# An antibody Fv against Taenia asiatica peptidylprolyl isomerase

A histidine, set in a loop beside a cysteine, marked this site on peptidylprolyl isomerase from Taenia asiatica. All structures and binding effects described here were computed, not measured.

Target: MKRITRQGHSPFLPSSSDIATIHYVGWYHYGKNHGELFDSSRARNKPIRVSLCHAYPIKAFAVAIKTMKCGEICEIIVFPDYAYYDPHIRRYEIELISFSGILFQGNSSYIIK

Starting Fv: VH: QVQLVQSGAEVKKPGSSVKVSCKASGGTFSNLPISWVRQAPGQGLEWMGWIVPSDGDTNYAQKFQGRVIITADESSNTAYMELNSLKSEDTAVYYCAKEEFYYGPDPPRDYSSYLGIWGQGTMVTVSS VL: DIVLTQTPLSLPVSLGDQASISCRSSQSLEDSFGNNNLHWYLQKPGQSPKLLIYKVSNRYSGVPDRFSGSGSGTDFTLKISRVEAEDLGVYFCSQIDIGIITTFGAGTKLELK

The predicted pose of the binder on its target:
Amino acid sequence: MKRITRQGHSPFLPSSSDIATIHYVGWYHYGKNHGELFDSSRARNKPIRVSLCHAYPIKAFAVAIKTMKCGEICEIIVFPDYAYYDPHIRRYEIELISFSGILFQGNSSYIIK
Amino acid sequence: QVQLVQSGAEVKKPGSSVKVSCKASGGTFSNLPISWVRQAPGQGLEWMGWIVPSDGDTNYAQKFQGRVIITADESSNTAYMELNSLKSEDTAVYYCAKEEFYYGPDPPRDYSSYLGIWGQGTMVTVSS
Amino acid sequence: DIVLTQTPLSLPVSLGDQASISCRSSQSLEDSFGNNNLHWYLQKPGQSPKLLIYKVSNRYSGVPDRFSGSGSGTDFTLKISRVEAEDLGVYFCSQIDIGIITTFGAGTKLELK
């Protein structure tokens, strides 16, 4: 389940060949640990890269990002088979910062779609 | 396990084009990339580009940009590589290879990705 | 682009010898997490390349324990503790990683004296 909390602005959506740059915050959802923060790229002040065709680092990110415009912030509820296959249901806030094709070595370049 | 079976050897004249096929058997293509890699006689391996078969997205090595077209047909489980404006320097064995990808135990940072499954190769000879 | 330089280009051996093959990268292959995405392939005469070692030191399924890999950053080594006839062929190092252009070394031919 996905809910948009801030609208994006790009004319294009990411595709399977793209690498996306995101910020995310993750909480446990339901159960004993409900509402506990378990991870945050914002706390580290370092966005992560997501490979859409590899569904890396987790399947839920790849699925959500393909529906997001640049600058969009969304909230998703993620069941175990779309994440780490443990008994935790998770809530994520995801910000799509940018996306592009493969990185070129040397002077790294991004092609904004 | 998926096996990749390529089309047969070809002899071509300079200036013509070649289209090599790569068919998956024993399974289907995944959403993971299929790469094309060539090897000139007595030389090393040269990566040409890849395709994500499920949606047709491609990336090409700069050397081949504009001359190579990589496509896939999911219904036939087949990927194709077309190389245009052939020169004698394009004489090589052309391989397709499927990426294998695995998560490690430390999910945001740990993974393995490599070309694990290769086709048998297709010899393309360009001579006048 | 990353350049991988292998030495030696030809390595004559007797069966039972120890063999050592070097791969040097023009740029560090270490990612931001400390992983080195350097792999080793063997191409036997008349065959397609086969993966031996992935991510520097991990043996692929079915690869005997006489093969070992080591190194980090720019310098990597493949060792064969006791060369057998089935080990003869051309060895390639390769840099393969998500979102990065794939490259191969020129190869090292392991052959009988």

Numbering ran sequentially along each chain, not by an antibody scheme. Binder residues are labelled heavy or light. Each mutant was built on the best design so far, called the working design, and compared with it.

## CDR-L3 and the histidine loop

The first mutation was light I96W. The starting Fv could not be placed reliably, so the isoleucine's contacts were unknown. With I96W, the Fv was predicted to rank above the start, and it became the working design. The tryptophan hydrogen-bonded to target H54 and packed against target H54 and Y56. Its broad ring and NH donor probably offered an anchor that isoleucine could not.

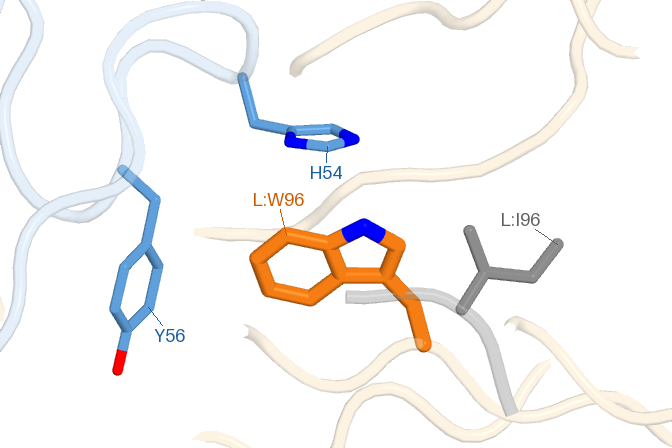
Light I96W beside target H54 and Y56, with the old binder laid onto the new pose (old side chain gray, new orange, target residues blue). Each close-up shows one of several predicted models, with close polar atoms joined by dashes; the description keeps to bonds found in a majority of the models.

## CDR-H3 and its neighbours along target 54–59 and Y84

Heavy Y103H was paired with light S32T. The tyrosine had hydrogen-bonded to the target A55 backbone and lain against target A55, I58, K59 and Y84; the serine had no stable partner. The mutant was expected to bind less avidly than the working design. The histidine only grazed target Y85, and the threonine met target K46. The pose shifted, gaining a salt bridge from light D97 to target R49 but pulling heavy W50 off target S17 and heavy F101 off target A55, which may explain the decline.

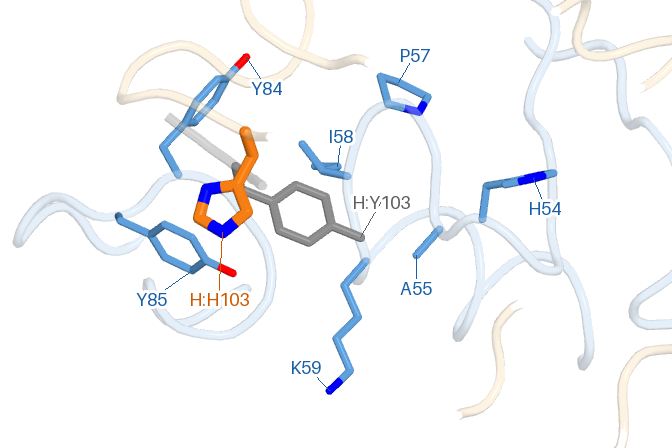
Heavy Y103H near target A55, I58, K59, Y84 and Y85.

Heavy Y103H was next combined with heavy D106R, which reversed a charge at a position with no lasting target contact. The computed call on binding was unfavorable. No reliable pose emerged, so neither mutation could be singled out.

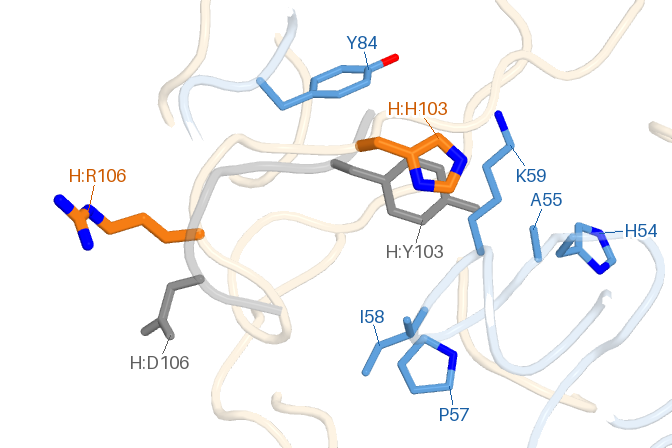
Heavy Y103H and D106R, laid onto the earlier pose, near target A55, I58, K59 and Y84.

Heavy P107G and light W96F replaced a proline resting on target I58 and R90 and the tryptophan at target H54 and Y56. Predicted affinity was much lower than the working design's, and the pose was uncertain. Phenylalanine lacks tryptophan's hydrogen-bond donor and glycine loosens a loop, so either could have contributed.

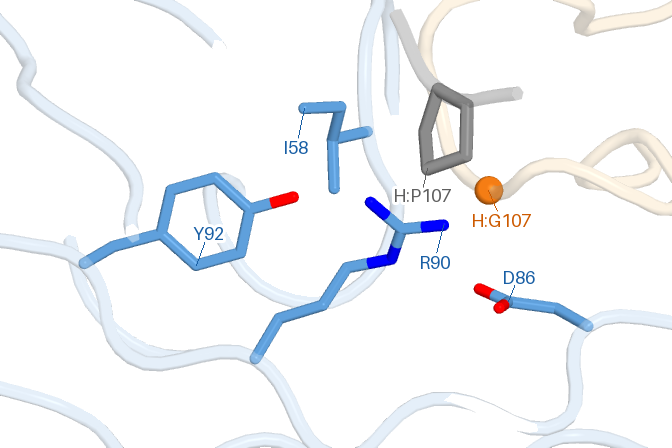
Heavy P107G, laid onto the earlier pose, near target I58 and R90.

Heavy G104Y and Y111L changed a glycine that brushed target Y84 and a tyrosine that hydrogen-bonded to the target H54 backbone while packing on target Y56 and P57. The modelled grip was looser, with no dependable placement. Leucine could not supply that hydrogen bond, and bulk at heavy 104 may have strained the loop.

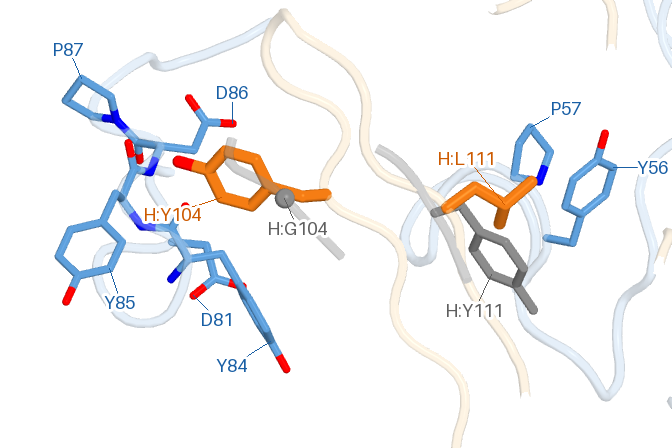
Heavy Y111L and G104Y, laid onto the earlier pose, near target Y56, P57 and Y84.

Heavy F101H and Y111F altered the phenylalanine lying against target H54 and A55 and that same tyrosine. This Fv was predicted to rank below the working design. Heavy H101 bonded to the target H54 backbone but left target A55, while heavy F111 kept only target Y56. Heavy P108 also lost target I58, and light D31 lost target Y56. The new bond apparently did not repay the thinner packing and the missing hydroxyl.

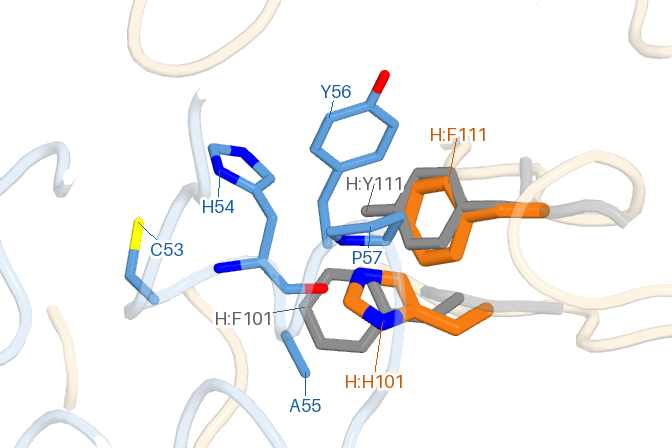
Heavy Y111F and F101H beside target H54, A55, Y56 and P57.

Heavy G104D and P108Y replaced the glycine near target Y84 and a proline seated on target P57 and I58. The mutant was expected to bind far less avidly, and it could not be placed with confidence. Both side chains grew, perhaps disturbing the turn of CDR-H3.

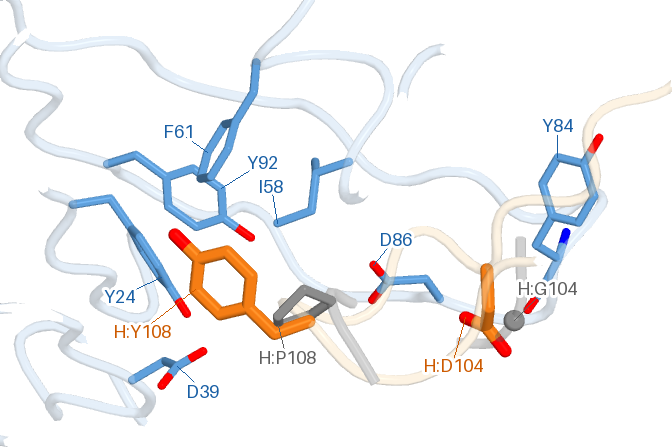
Heavy P108Y and G104D, laid onto the earlier pose, near target I58 and Y84.

Heavy P107G was then tested alone, removing the ring that met target I58 and R90. The computed call was strongly unfavorable, with no trustworthy pose. In this background the proline's packing or stiffness seemed necessary, and its loss could by itself account for the result with light W96F.

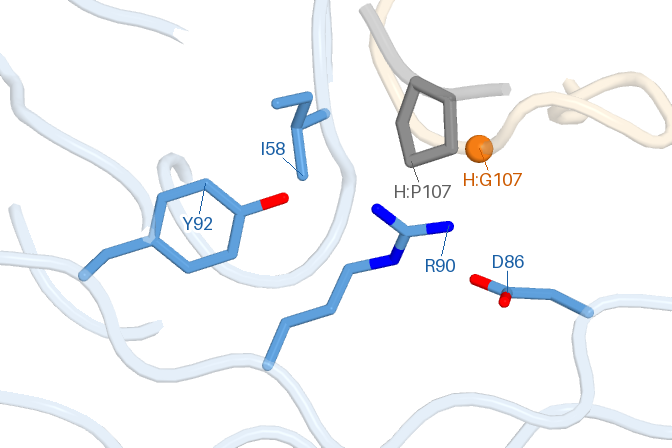
Heavy P107G alone, laid onto the earlier pose, near target I58 and R90.

Heavy Y102L and S113T changed a tyrosine packed against target Y84 and a serine at the fringe of target H54. Predicted affinity was much lower, and the pose was unresolved. Lost aromatic packing was one possible cause, crowding by threonine's methyl another.

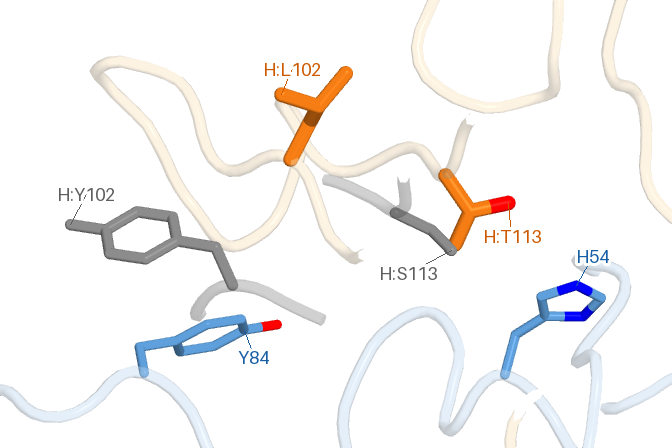
Heavy S113T and Y102L near target H54 and Y84.

Heavy L32R, at a CDR-H1 leucine that just reached target C53, was combined with heavy Y103H, at the tyrosine spanning target A55, I58, K59 and Y84. The modelled grip was tighter, and this mutant became the working design. The histidine retained the bond to the target A55 backbone and packed against target K59; the arginine found no consistent partner. These contacts did not explain the gain. Since Y103H had fared worse with other partners, its effect appeared to depend on context.

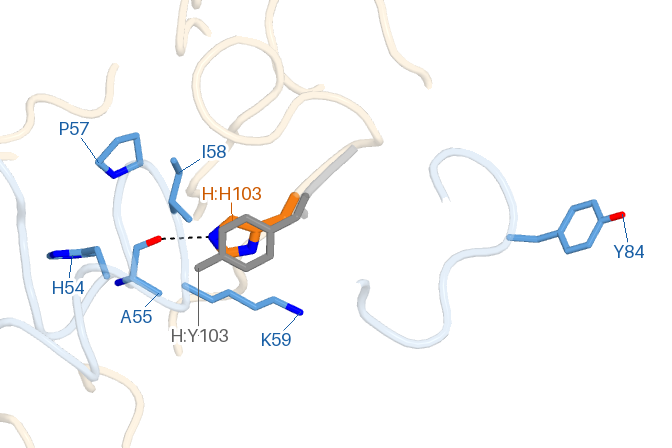
Heavy Y103H near target A55, I58, K59 and Y84.

## CDR-H3 and the light chain around target H54 and Y56

Heavy Y111M and light G99W replaced the tyrosine on target H54, Y56 and P57 and a glycine skimming target R49 and I102. The Fv was predicted to rank far below the new working design and had no credible pose. Methionine, like leucine and phenylalanine, lacked the hydroxyl, though the added tryptophan might also have clashed.

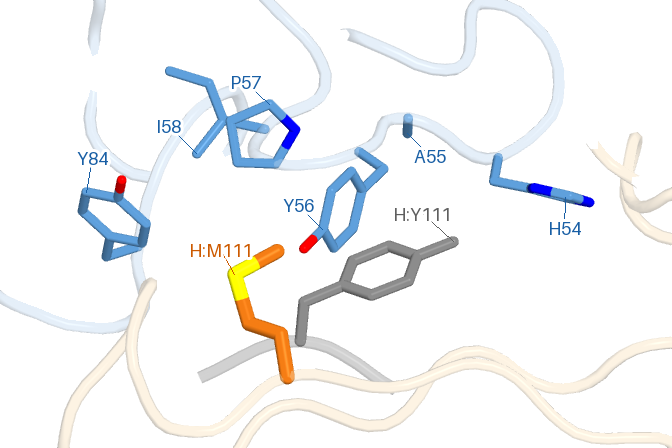
Heavy Y111M near target H54, Y56 and P57.

Heavy F101Y added a hydroxyl to a ring packed against target C53, H54 and A55. The mutant was expected to bind far less avidly. The tyrosine lost target C53, and contacts gained elsewhere, including heavy E99 on target H54, did not compensate. Together with the histidine mutant, this suggested a preference for a nonpolar ring.

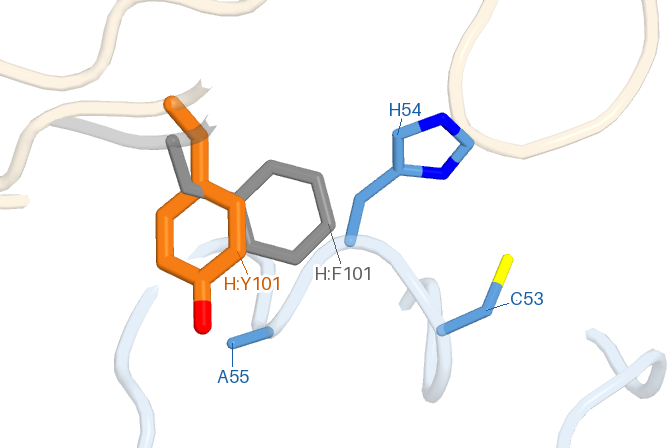
Heavy F101Y beside target C53, H54 and A55.

Heavy H103L removed the histidine that bonded to the target A55 backbone and leaned on target K59. The computed call was strongly unfavorable, and placement was unreliable. Both tyrosine and histidine could offer a ring and a hydrogen bond here, and leucine probably suffered for having neither.

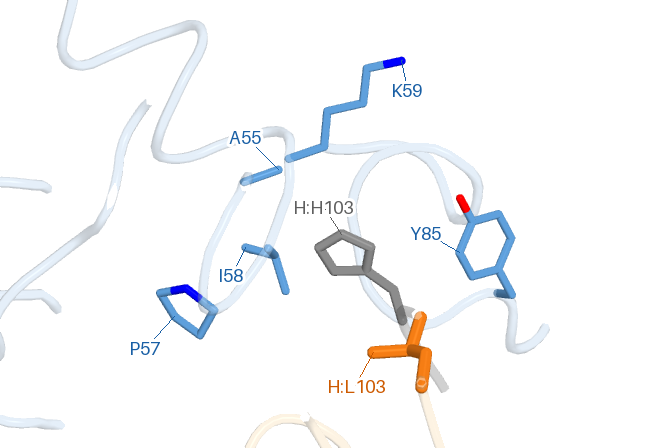
Heavy H103L near target A55 and K59.

Heavy H103Y and light W96I restored the starting residues at the contacts with target A55 and K59 and with target H54 and Y56. Predicted affinity was much lower, and the pose became uncertain. Heavy R32, the only remaining mutation, was apparently not enough by itself.

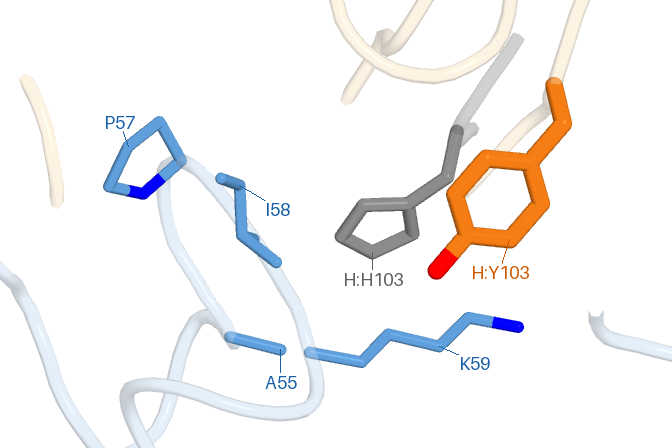
Heavy H103Y, laid onto the earlier pose, near target A55 and K59.

## The CDR-H3 tip and CDR-L1

Heavy P107G was paired with light S32T. The proline now rested only on target I58, and the serine brushed target K46. The modelled grip was tighter than the working design's, and both mutations were kept. The glycine lay lightly against target P57, I58, A83 and Y84, and the threonine against target I48 and Y56. Heavy P108 gained packing on target Y84, while heavy R109 lost both a salt bridge to target D39 and a repulsive approach to target R44. With histidine now at heavy 103, a more flexible tip may have settled better, though the threonine's share was never isolated.

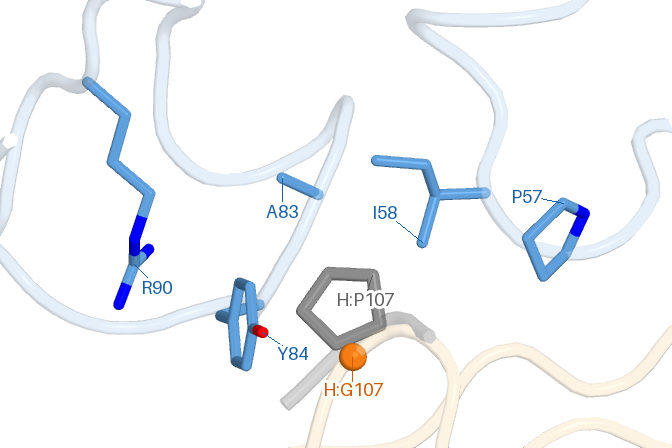
Heavy P107G near target P57, I58, A83 and Y84.

## The resulting interface

That mutant was the best overall, carrying heavy L32R, Y103H and P107G with light I96W and S32T. It was predicted to bind far better than the start, with moderate confidence in the interface.

Final Fv: VH: QVQLVQSGAEVKKPGSSVKVSCKASGGTFSNRPISWVRQAPGQGLEWMGWIVPSDGDTNYAQKFQGRVIITADESSNTAYMELNSLKSEDTAVYYCAKEEFYHGPDGPRDYSSYLGIWGQGTMVTVSS VL: DIVLTQTPLSLPVSLGDQASISCRSSQSLEDTFGNNNLHWYLQKPGQSPKLLIYKVSNRYSGVPDRFSGSGSGTDFTLKISRVEAEDLGVYFCSQWDIGIITTFGAGTKLELK

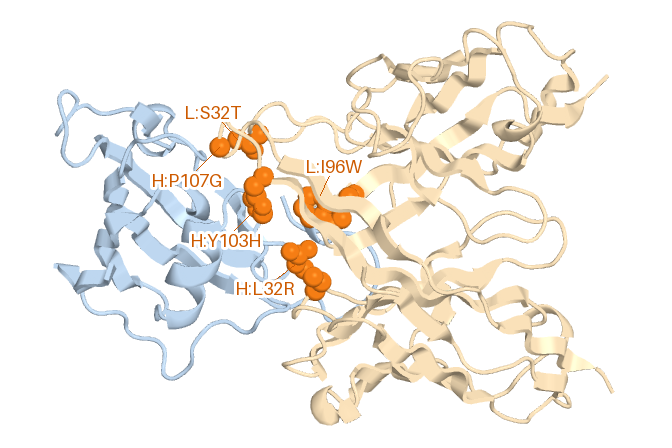
The final complex, with the target pale blue, the binder pale orange and side chains that differ from the start as orange spheres.

The predictions favored surrounding target C53 through K59 with rings: tryptophan at light 96, phenylalanine at heavy 101, tyrosine at heavy 111, and histidine or tyrosine at heavy 103. Those at light 96, heavy 111 and heavy 103 also supplied hydrogen bonds to target H54 or A55. Heavy P108 covered target P57, I58 and Y84. Positions never varied added support, with heavy W50, D55 and D57 at the target's S15–S17 loop and light D31, F33 and I98 around target Y56.

The predictions disfavored leucine at heavy 103 and a hydroxyl at heavy 101. On the weaker evidence of paired mutations, they also disfavored losing the hydroxyl at heavy 111 or the ring at heavy 102, and adding bulk at heavy 104, heavy 108 or light 99. Heavy Y103H and P107G were favored only in particular combinations.